The target is a copper amine oxidase N-terminal domain-containing protein from Paenibacillus, possibly just one domain of it. Its site, engaged here by an antibody Fv, consists mostly of loops, with some helix and strand residues.

Target sequence: MMLKISVNNSALTTDSYPYTETSTNTTYVPIKFISERLGESVSWNRPKQEVTIKSKNSTIVRLTVGSKVAYVNDEEKMMPNTPVMPEFPNQVMVPLRFVSEVLGATINTTTINGTLHVNIKK

Starting Fv: VH: QVQLQQSGGGLVQPGGSMKIFCAASGFPFKFYFIDWVRQSPEKGLEWVAEIEPKGMDYETYYAESVKGRFTITRDDSKSRMSLQMNSLRAEDTGIYYCSGRTRSRSYWGQGTTVTVSS VL: DIQLTQTPLSLPVSLGDQASISCRSSQSLNNSNGYGYLHWYLQKPGQSPKLLIYKVSNRASGVPDRFSGSGSGTDFTLKISSVEAEDLGVYFCSQKYEVTTFGGGTKLEIK

Predicted structure:
Amino acid sequence: MMLKISVNNSALTTDSYPYTETSTNTTYVPIKFISERLGESVSWNRPKQEVTIKSKNSTIVRLTVGSKVAYVNDEEKMMPNTPVMPEFPNQVMVPLRFVSEVLGATINTTTINGTLHVNIKK
Amino acid sequence: QVQLQQSGGGLVQPGGSMKIFCAASGFPFKFYFIDWVRQSPEKGLEWVAEIEPKGMDYETYYAESVKGRFTITRDDSKSRMSLQMNSLRAEDTGIYYCSGRTRSRSYWGQGTTVTVSS
Amino acid sequence: DIQLTQTPLSLPVSLGDQASISCRSSQSLNNSNGYGYLHWYLQKPGQSPKLLIYKVSNRASGVPDRFSGSGSGTDFTLKISSVEAEDLGVYFCSQKYEVTTFGGGTKLEIK
């Protein structure tokens, strides 16, 4: 199945390598997608395996690779699946829907001719 | 036909400088963590430096024994990496390996000898 | 820095024997989240090290199933169920929590 992602009508770049995990129906994007396409500040702490996303509206999101637990303004939230660092593209990948929603974005999906279209508005 | 071909190395006096190189082929180099690891009889295997892939902002890490003296770089467009070594000391003597790594894979070069002696 | 201590330093065996190599870390290694902190390498004479086991218990590609890794916390073990001639060499444990460190090595050799 083909996957197409757009943010505020801007299409995904070829360097992003998004994918959908079939067993959980989780769409993954690189953490740089968040900073580049959602305009949020992203930092990575290697010892803790932790991603911190700071939104412009002062929301702070902390995610840990391999953990379903996220913290949104210090409140514990459960993700349907964990952030990962897969063999390919060997970078930190985060669950797109969860991150988009906790950052206040709206996600609409539709399937057209076997292609999954994911439209994110913020 | 994964290959990490090393070059450079040799004899250098204490306080001197040297740059060693590694050229990669046969794997998608730009997605790999890239390391230098050295080996000596006195210390065995000793990690020296790492540079992360572009997706992790090319972040660099150094062993405390080399921090401030060594600089790791990579050129993803040419699948090459290097280690610049300054203010060399006798304890920097050893066989230097370049390595490319993912979660489940580790490719190593053949090694190049660096000897720091007066 | 996390120190890794391997025992024994030398392990003489006969072909076909079971072999067991220990690696102890100076602090607990967190291996619960999919980014392994303890790995095993084999260096055969005249060769560079090769990855054998990653993230405690996962065999690297092409590694025979006679090799197994186990452990948690500070104590880790590599086992070879039946030693073959190609298994001889020096075994290193390694961790990558913050910075990478290696154990001192265990030489597997014929009695």

Numbering is sequential along each chain. Antibody residues are marked heavy or light, and all others are the target's. Every structure and outcome here comes from computer prediction, not from an assay. Each round modifies the running best and is compared with it.

If the binder carried heavy p.Glu52Val, would its binding get stronger? No, it is predicted to weaken. Heavy Glu52 in CDR-H2 forms a salt bridge with Arg46, which valine cannot do. That may contribute, but the variant has no reliable pose to confirm it.

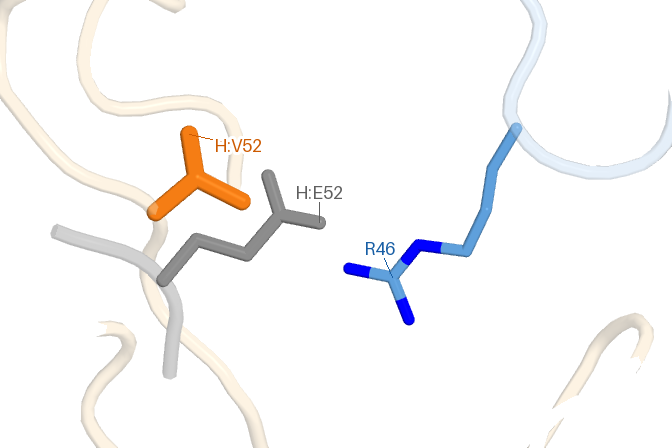
Heavy p.Glu52Val beside Arg46, with the old side chain gray, the new one orange and the target blue. Each close-up shows one of several predicted models, with close polar atoms joined by dashes; the text follows the consensus of the predictions, so the two can differ.

How would you characterise the outcome of light p.Asn33Val? Predicted binding improves, and this becomes the running best. Both side chains only graze Thr64, Val65 and Gly66 from CDR-L1, while heavy Arg105 loses its salt bridge to Glu87. The contacts do not explain the gain.

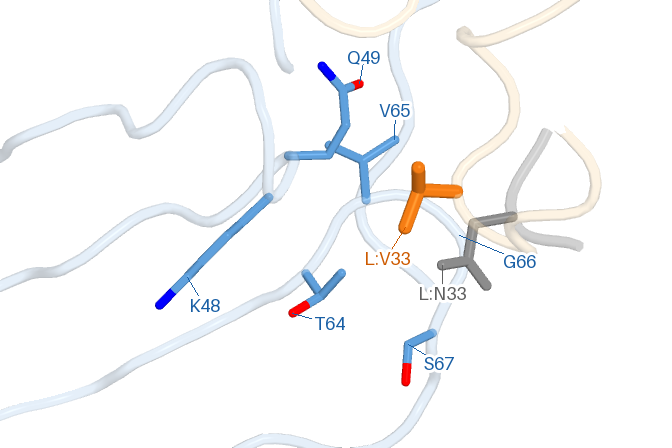
Light p.Asn33Val near Thr64, Val65 and Gly66.

Should you expect heavy p.Phe31Leu, heavy p.Gly55Ser and light p.Tyr35His to boost binding? No, expect a steep decline, with no dependable pose. Heavy Phe31 in CDR-H1 packs against Tyr17, Phe88 and Pro89 and makes a backbone hydrogen bond to Asn90. Heavy Gly55 only brushes Lys32 and Gln91, and light Tyr35 has no stable contact. Losing the ring from that aromatic cluster is a plausible cause, though unproven.

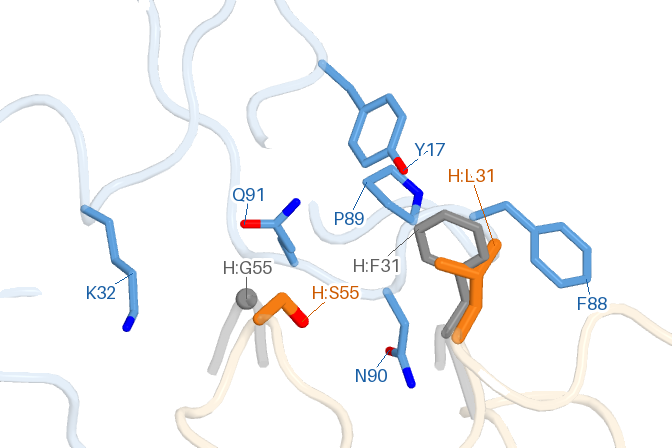
Heavy p.Phe31Leu and p.Gly55Ser with Tyr17, Lys32, Phe88, Pro89 and Gln91.

Does heavy p.Phe31Met with heavy p.Gly55Phe improve, impair or maintain binding? It likely impairs it severely, and again the pose is uncertain. Methionine is hydrophobic but offers no flat face to Tyr17 and Phe88. Replacing glycine could also strain or crowd CDR-H2, so either substitution may be responsible.

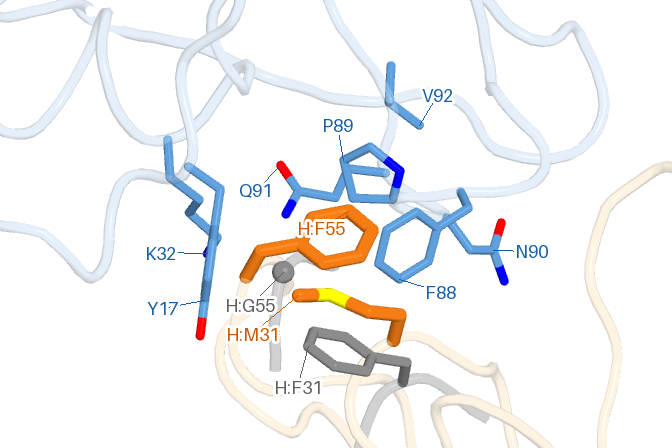
Heavy p.Phe31Met and p.Gly55Phe with Tyr17, Lys32, Phe88 and Gln91.

Would heavy p.Tyr32Phe, light p.Tyr35Met and light p.Tyr37Phe strengthen binding? Yes, it is predicted to strengthen, and all three are carried forward. Heavy Phe32 keeps the packing on Phe88, light Met35 still lacks a stable contact, and light Phe37 newly rests against Gln49. Heavy Arg105 regains Glu87 and packs on Phe88, and light Val33 reaches Ser67, while heavy Tyr61, light Lys96 and light Glu98 lose contact with Arg46. The added packing may help, as may separating light Lys96 from a like charge, but no single substitution can be credited.

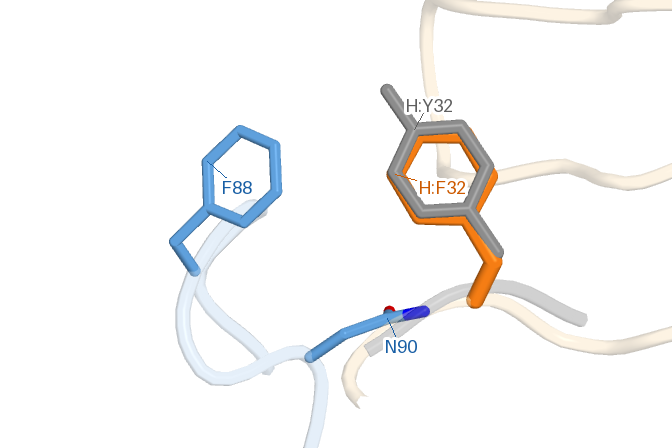
Heavy p.Tyr32Phe near Phe88 and Asn90.

What is the binding outcome of heavy p.Ser104Lys? Modelled binding is impaired. In CDR-H3, serine hydrogen-bonds to Glu87 through both backbone and side chain, whereas lysine merely lies against it. Heavy Arg103 also loses its Glu87 salt bridge, and heavy Arg105 shifts its packing from Phe88 to Glu87. A small hydrogen-bond donor seems to suit this spot better than another long, positive side chain.

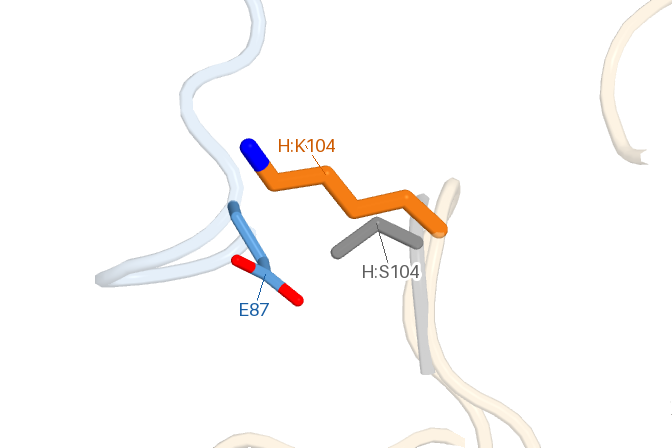
Heavy p.Ser104Lys beside Glu87.

Should you expect a boost from heavy p.Pro28Ala, p.Ser104His and p.Arg105Met? No, expect a large drop, with no trustworthy pose. Heavy Pro28 and Arg105 both pack against Phe88, while heavy Ser104 and Arg105 hold Glu87. Disturbing the partners of both target residues at once probably accounts for the loss.

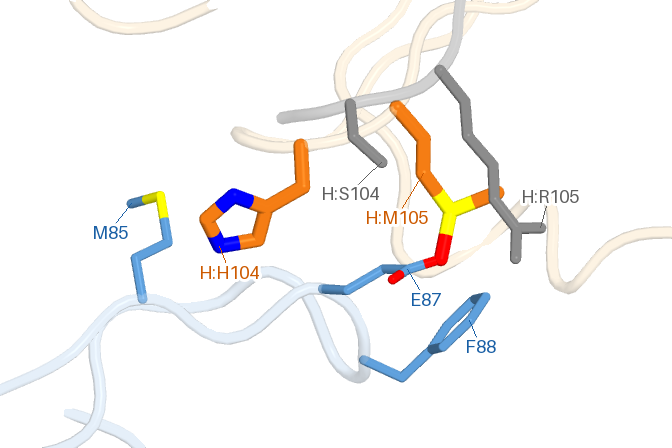
Heavy p.Arg105Met and p.Ser104His with Met85, Glu87 and Phe88.

Do heavy p.Lys30Asn, heavy p.Phe31Leu and light p.Tyr97Arg improve, impair or maintain binding? They likely impair it greatly, leaving the pose unresolved. Heavy Lys30 hydrogen-bonds to Tyr17, and light Tyr97 in CDR-L3 packs on Pro47 and hydrogen-bonds to its backbone. Replacing heavy Phe31 again accompanies a large loss, which suggests its ring matters, although it is never changed alone.

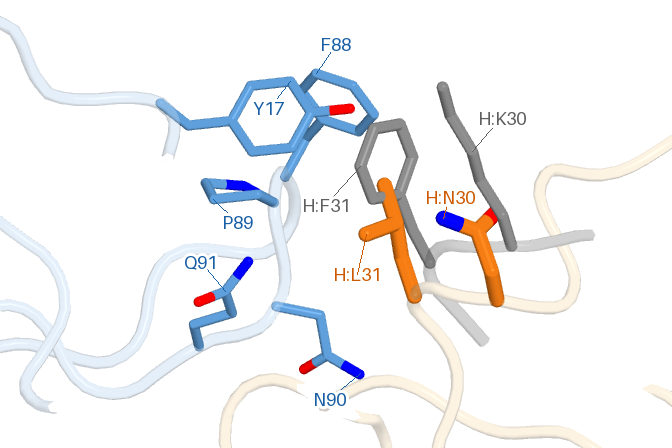
Heavy p.Phe31Leu and p.Lys30Asn with Tyr17, Phe88 and Pro89.

If the binder carried heavy p.Phe32Tyr, heavy p.Arg103Thr and light p.Glu98Tyr, would it bind more strongly? No, the prediction is weaker binding. Heavy Tyr32 leaves Phe88 and only skims Asn90, and heavy Thr103 gives up arginine's salt bridge to Glu87 and hydrogen bond to the Met85 backbone. Heavy Pro28 and Thr102 also lose their packing on Phe88, and the latter on Glu87. Light Tyr98 gains packing on Pro47, apparently too little to compensate.

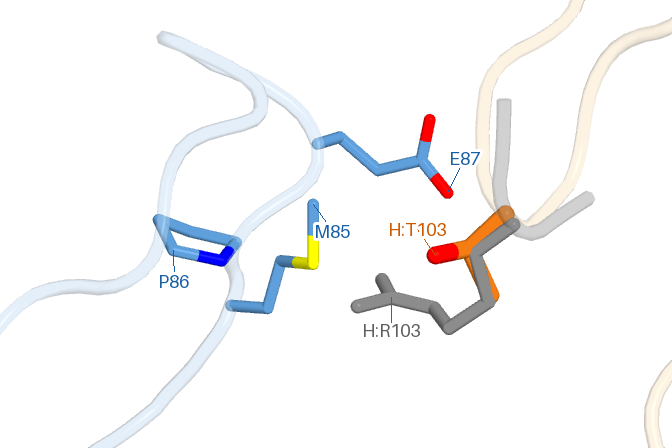
Heavy p.Arg103Thr near Met85, Pro86 and Glu87.

How would you characterise heavy p.Phe32Tyr combined with heavy p.Glu50Leu and light p.Glu98Met? Computed binding is badly impaired, with no reliable pose. Heavy Phe32 packs on Phe88, heavy Glu50 forms a salt bridge with Arg46, and light Glu98 sits loosely by Arg46 and Pro47. Removing two acids near that arginine may be costly, though the restored tyrosine could contribute.

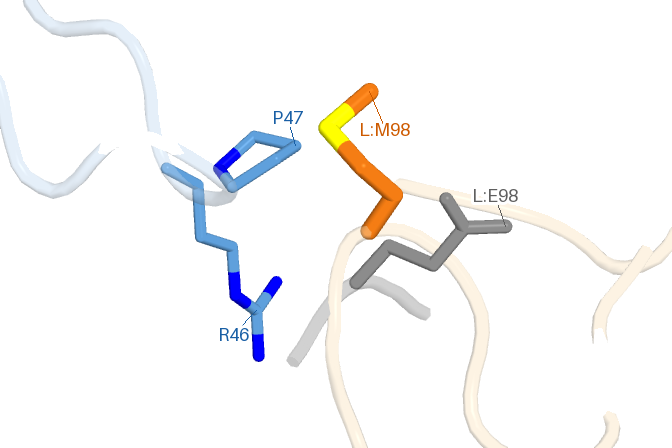
Light p.Glu98Met near Arg46 and Pro47, with the variant laid onto the earlier design's pose.

Should you expect heavy p.Phe32Ile, heavy p.Phe33Leu and light p.Tyr97Phe to boost binding? No, expect a sharp decline and an uncertain pose. The two heavy-chain rings pack against Phe88, Met85 and Asn90, and branched side chains may cover that surface poorly. Light Phe97 also lacks a hydroxyl to offer the Pro47 backbone.

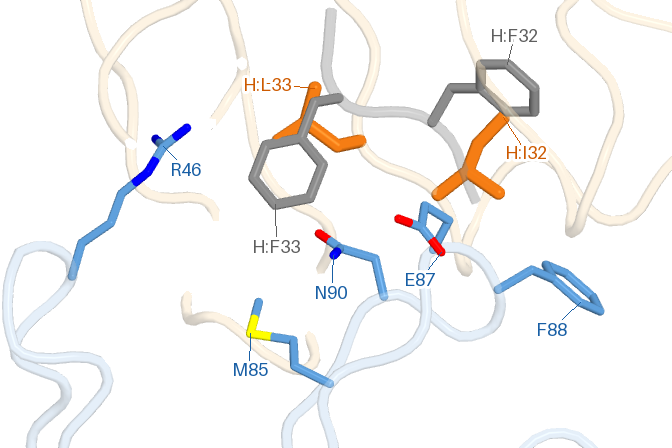
Heavy p.Phe32Ile and p.Phe33Leu with Met85, Phe88 and Asn90.

Does heavy p.Phe33Pro improve, impair or maintain binding? It likely impairs it severely, and no dependable pose emerges. Proline removes the aromatic ring that lies against Met85 and Asn90, and it also constrains the backbone. Either effect could unsettle CDR-H1.

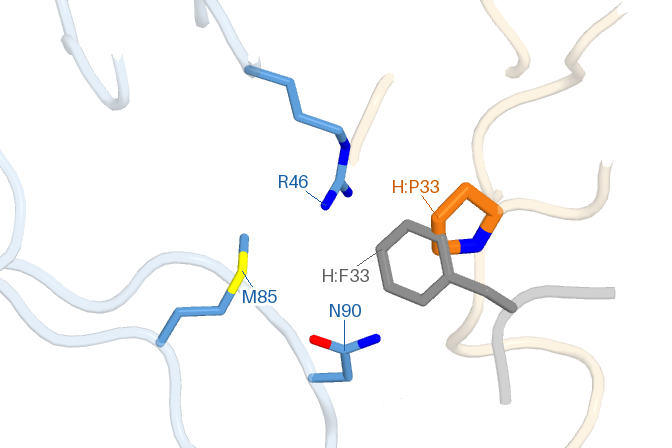
Heavy p.Phe33Pro with Arg46, Met85 and Asn90.

Would heavy p.Pro53Asn with heavy p.Met56Phe strengthen binding? Yes, predicted binding is far stronger, and both join the running best. Where proline hardly meets Asn90, heavy Asn53 hydrogen-bonds to its backbone. Heavy Phe56 keeps methionine's contacts with Trp44, Gln91 and Val92 and adds Met85, as might be expected of a broad ring on a largely hydrophobic patch. These gains seem to outweigh the packing lost by heavy Thr102 and light Val33, though their shares are unknown.

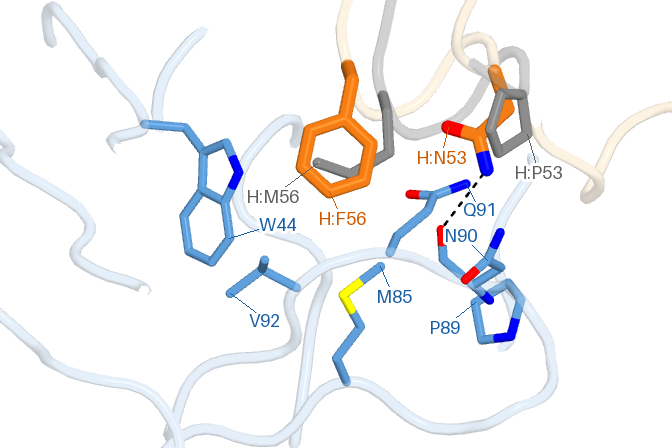
Heavy p.Met56Phe and p.Pro53Asn with Trp44, Met85, Asn90, Gln91 and Val92.

What is the binding outcome of heavy p.Phe33Trp with heavy p.Glu52Leu? Predicted binding is essentially unchanged, so the running best stays. Tryptophan trades packing on Met85 for glancing contacts with Arg46, Met85 and Asn90, and leucine gives up the Arg46 salt bridge. The contacts do not explain this tolerance, but the bridge appears dispensable here, so charge alone may not explain the earlier valine result.

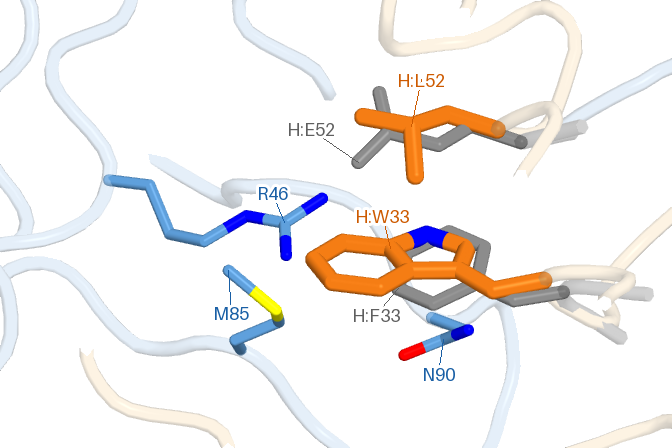
Heavy p.Phe33Trp and p.Glu52Leu with Arg46, Met85 and Asn90.

Should you expect a boost from heavy p.Asn53Tyr and light p.Phe37Gln? No, expect a large decline, with the pose unresolved. Bulky tyrosine may be unable to reproduce asparagine's hydrogen bond to the Asn90 backbone, and glutamine removes the ring resting against Gln49. Either could be the cause.

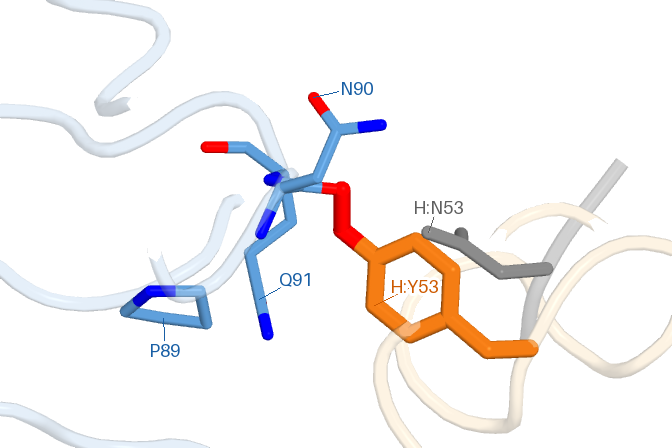
Heavy p.Asn53Tyr near Pro89, Asn90 and Gln91.

Does heavy p.Arg103Thr on its own improve, impair or maintain binding? It likely maintains it, and is not kept. The salt bridge to Glu87 gives way to faint contact with Met85 and Glu87, but heavy Thr102, Ser104 and Arg105 may hold that glutamate well enough. The earlier loss involving this substitution may therefore reflect its companions or the different background.

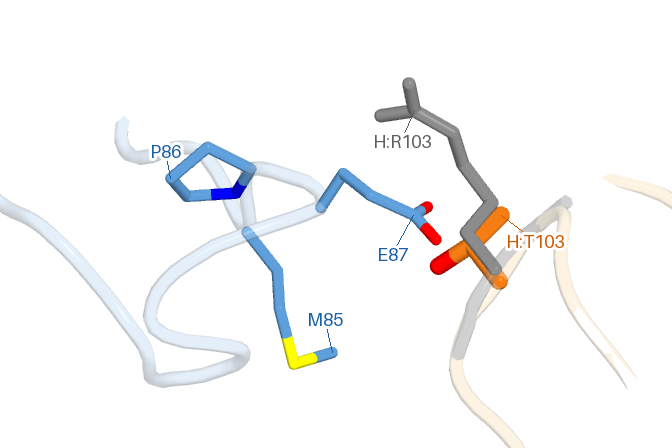
Heavy p.Arg103Thr beside Met85, Pro86 and Glu87.

If the binder carried heavy p.Thr102Asn, would its binding get stronger? No, it is predicted to stay about the same, and threonine is retained. Asparagine still packs on Asn90 but replaces the hydrogen bond to Glu87 with packing. Heavy Pro28 and Phe32 lose Phe88, and heavy Ser104 loses its backbone bond to Glu87. Why these losses cost so little is unclear.

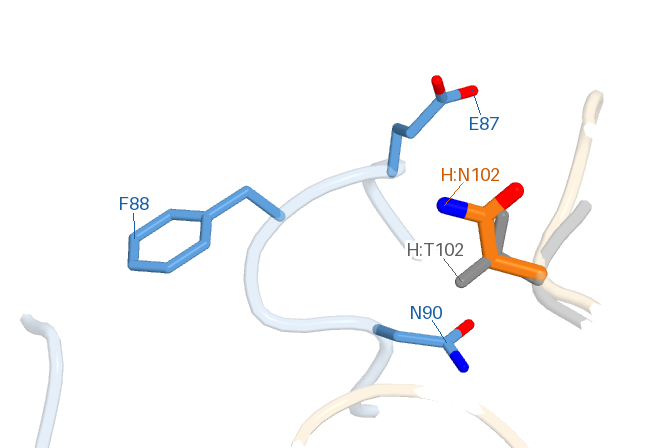
Heavy p.Thr102Asn with Glu87, Phe88 and Asn90.

The overall best design comes from round 13 and carries heavy p.Tyr32Phe, p.Pro53Asn and p.Met56Phe with light p.Asn33Val, p.Tyr35Met and p.Tyr37Phe. It is predicted to bind far better than the start, with moderate confidence in its interface.

Final Fv: VH: QVQLQQSGGGLVQPGGSMKIFCAASGFPFKFFFIDWVRQSPEKGLEWVAEIENKGFDYETYYAESVKGRFTITRDDSKSRMSLQMNSLRAEDTGIYYCSGRTRSRSYWGQGTTVTVSS VL: DIQLTQTPLSLPVSLGDQASISCRSSQSLNNSVGMGFLHWYLQKPGQSPKLLIYKVSNRASGVPDRFSGSGSGTDFTLKISSVEAEDLGVYFCSQKYEVTTFGGGTKLEIK

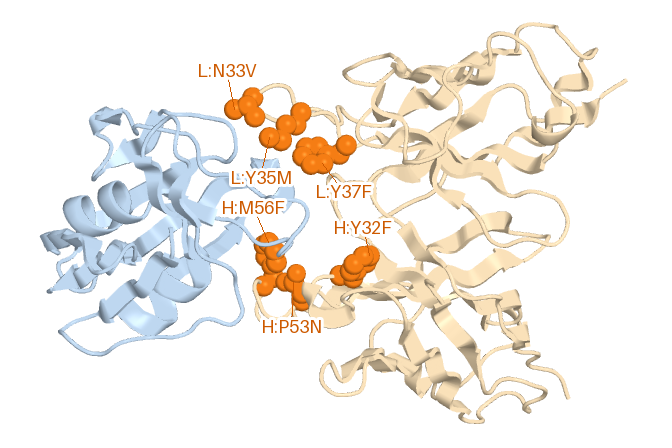
The final complex, with the target pale blue, the binder pale orange and side chains that differ from the start as orange spheres.

For this target, the predictions favor aromatic rings around the loop from Met85 to Val92: heavy Phe31 and Phe32 at Phe88, a ring at heavy position 33 near Met85, and heavy Phe56 across Trp44, Met85 and Val92. They also favor heavy Asn53 bonding to the Asn90 backbone, and small heavy Ser104 with positive heavy Arg105 at Glu87. Heavy Glu50 and Glu52 pair with Arg46, while light Phe37 and Tyr97 cover Gln49 and Pro47. Many of these preferences are inferred from combined substitutions.

Heavy positions 102 and 103 appear more forgiving, and not every salt bridge is needed. The predictions argue against proline at heavy 33, valine at heavy 52 and lysine at heavy 104, and, less directly, against replacing heavy Gly55 or trading the CDR-H1 rings for aliphatic side chains.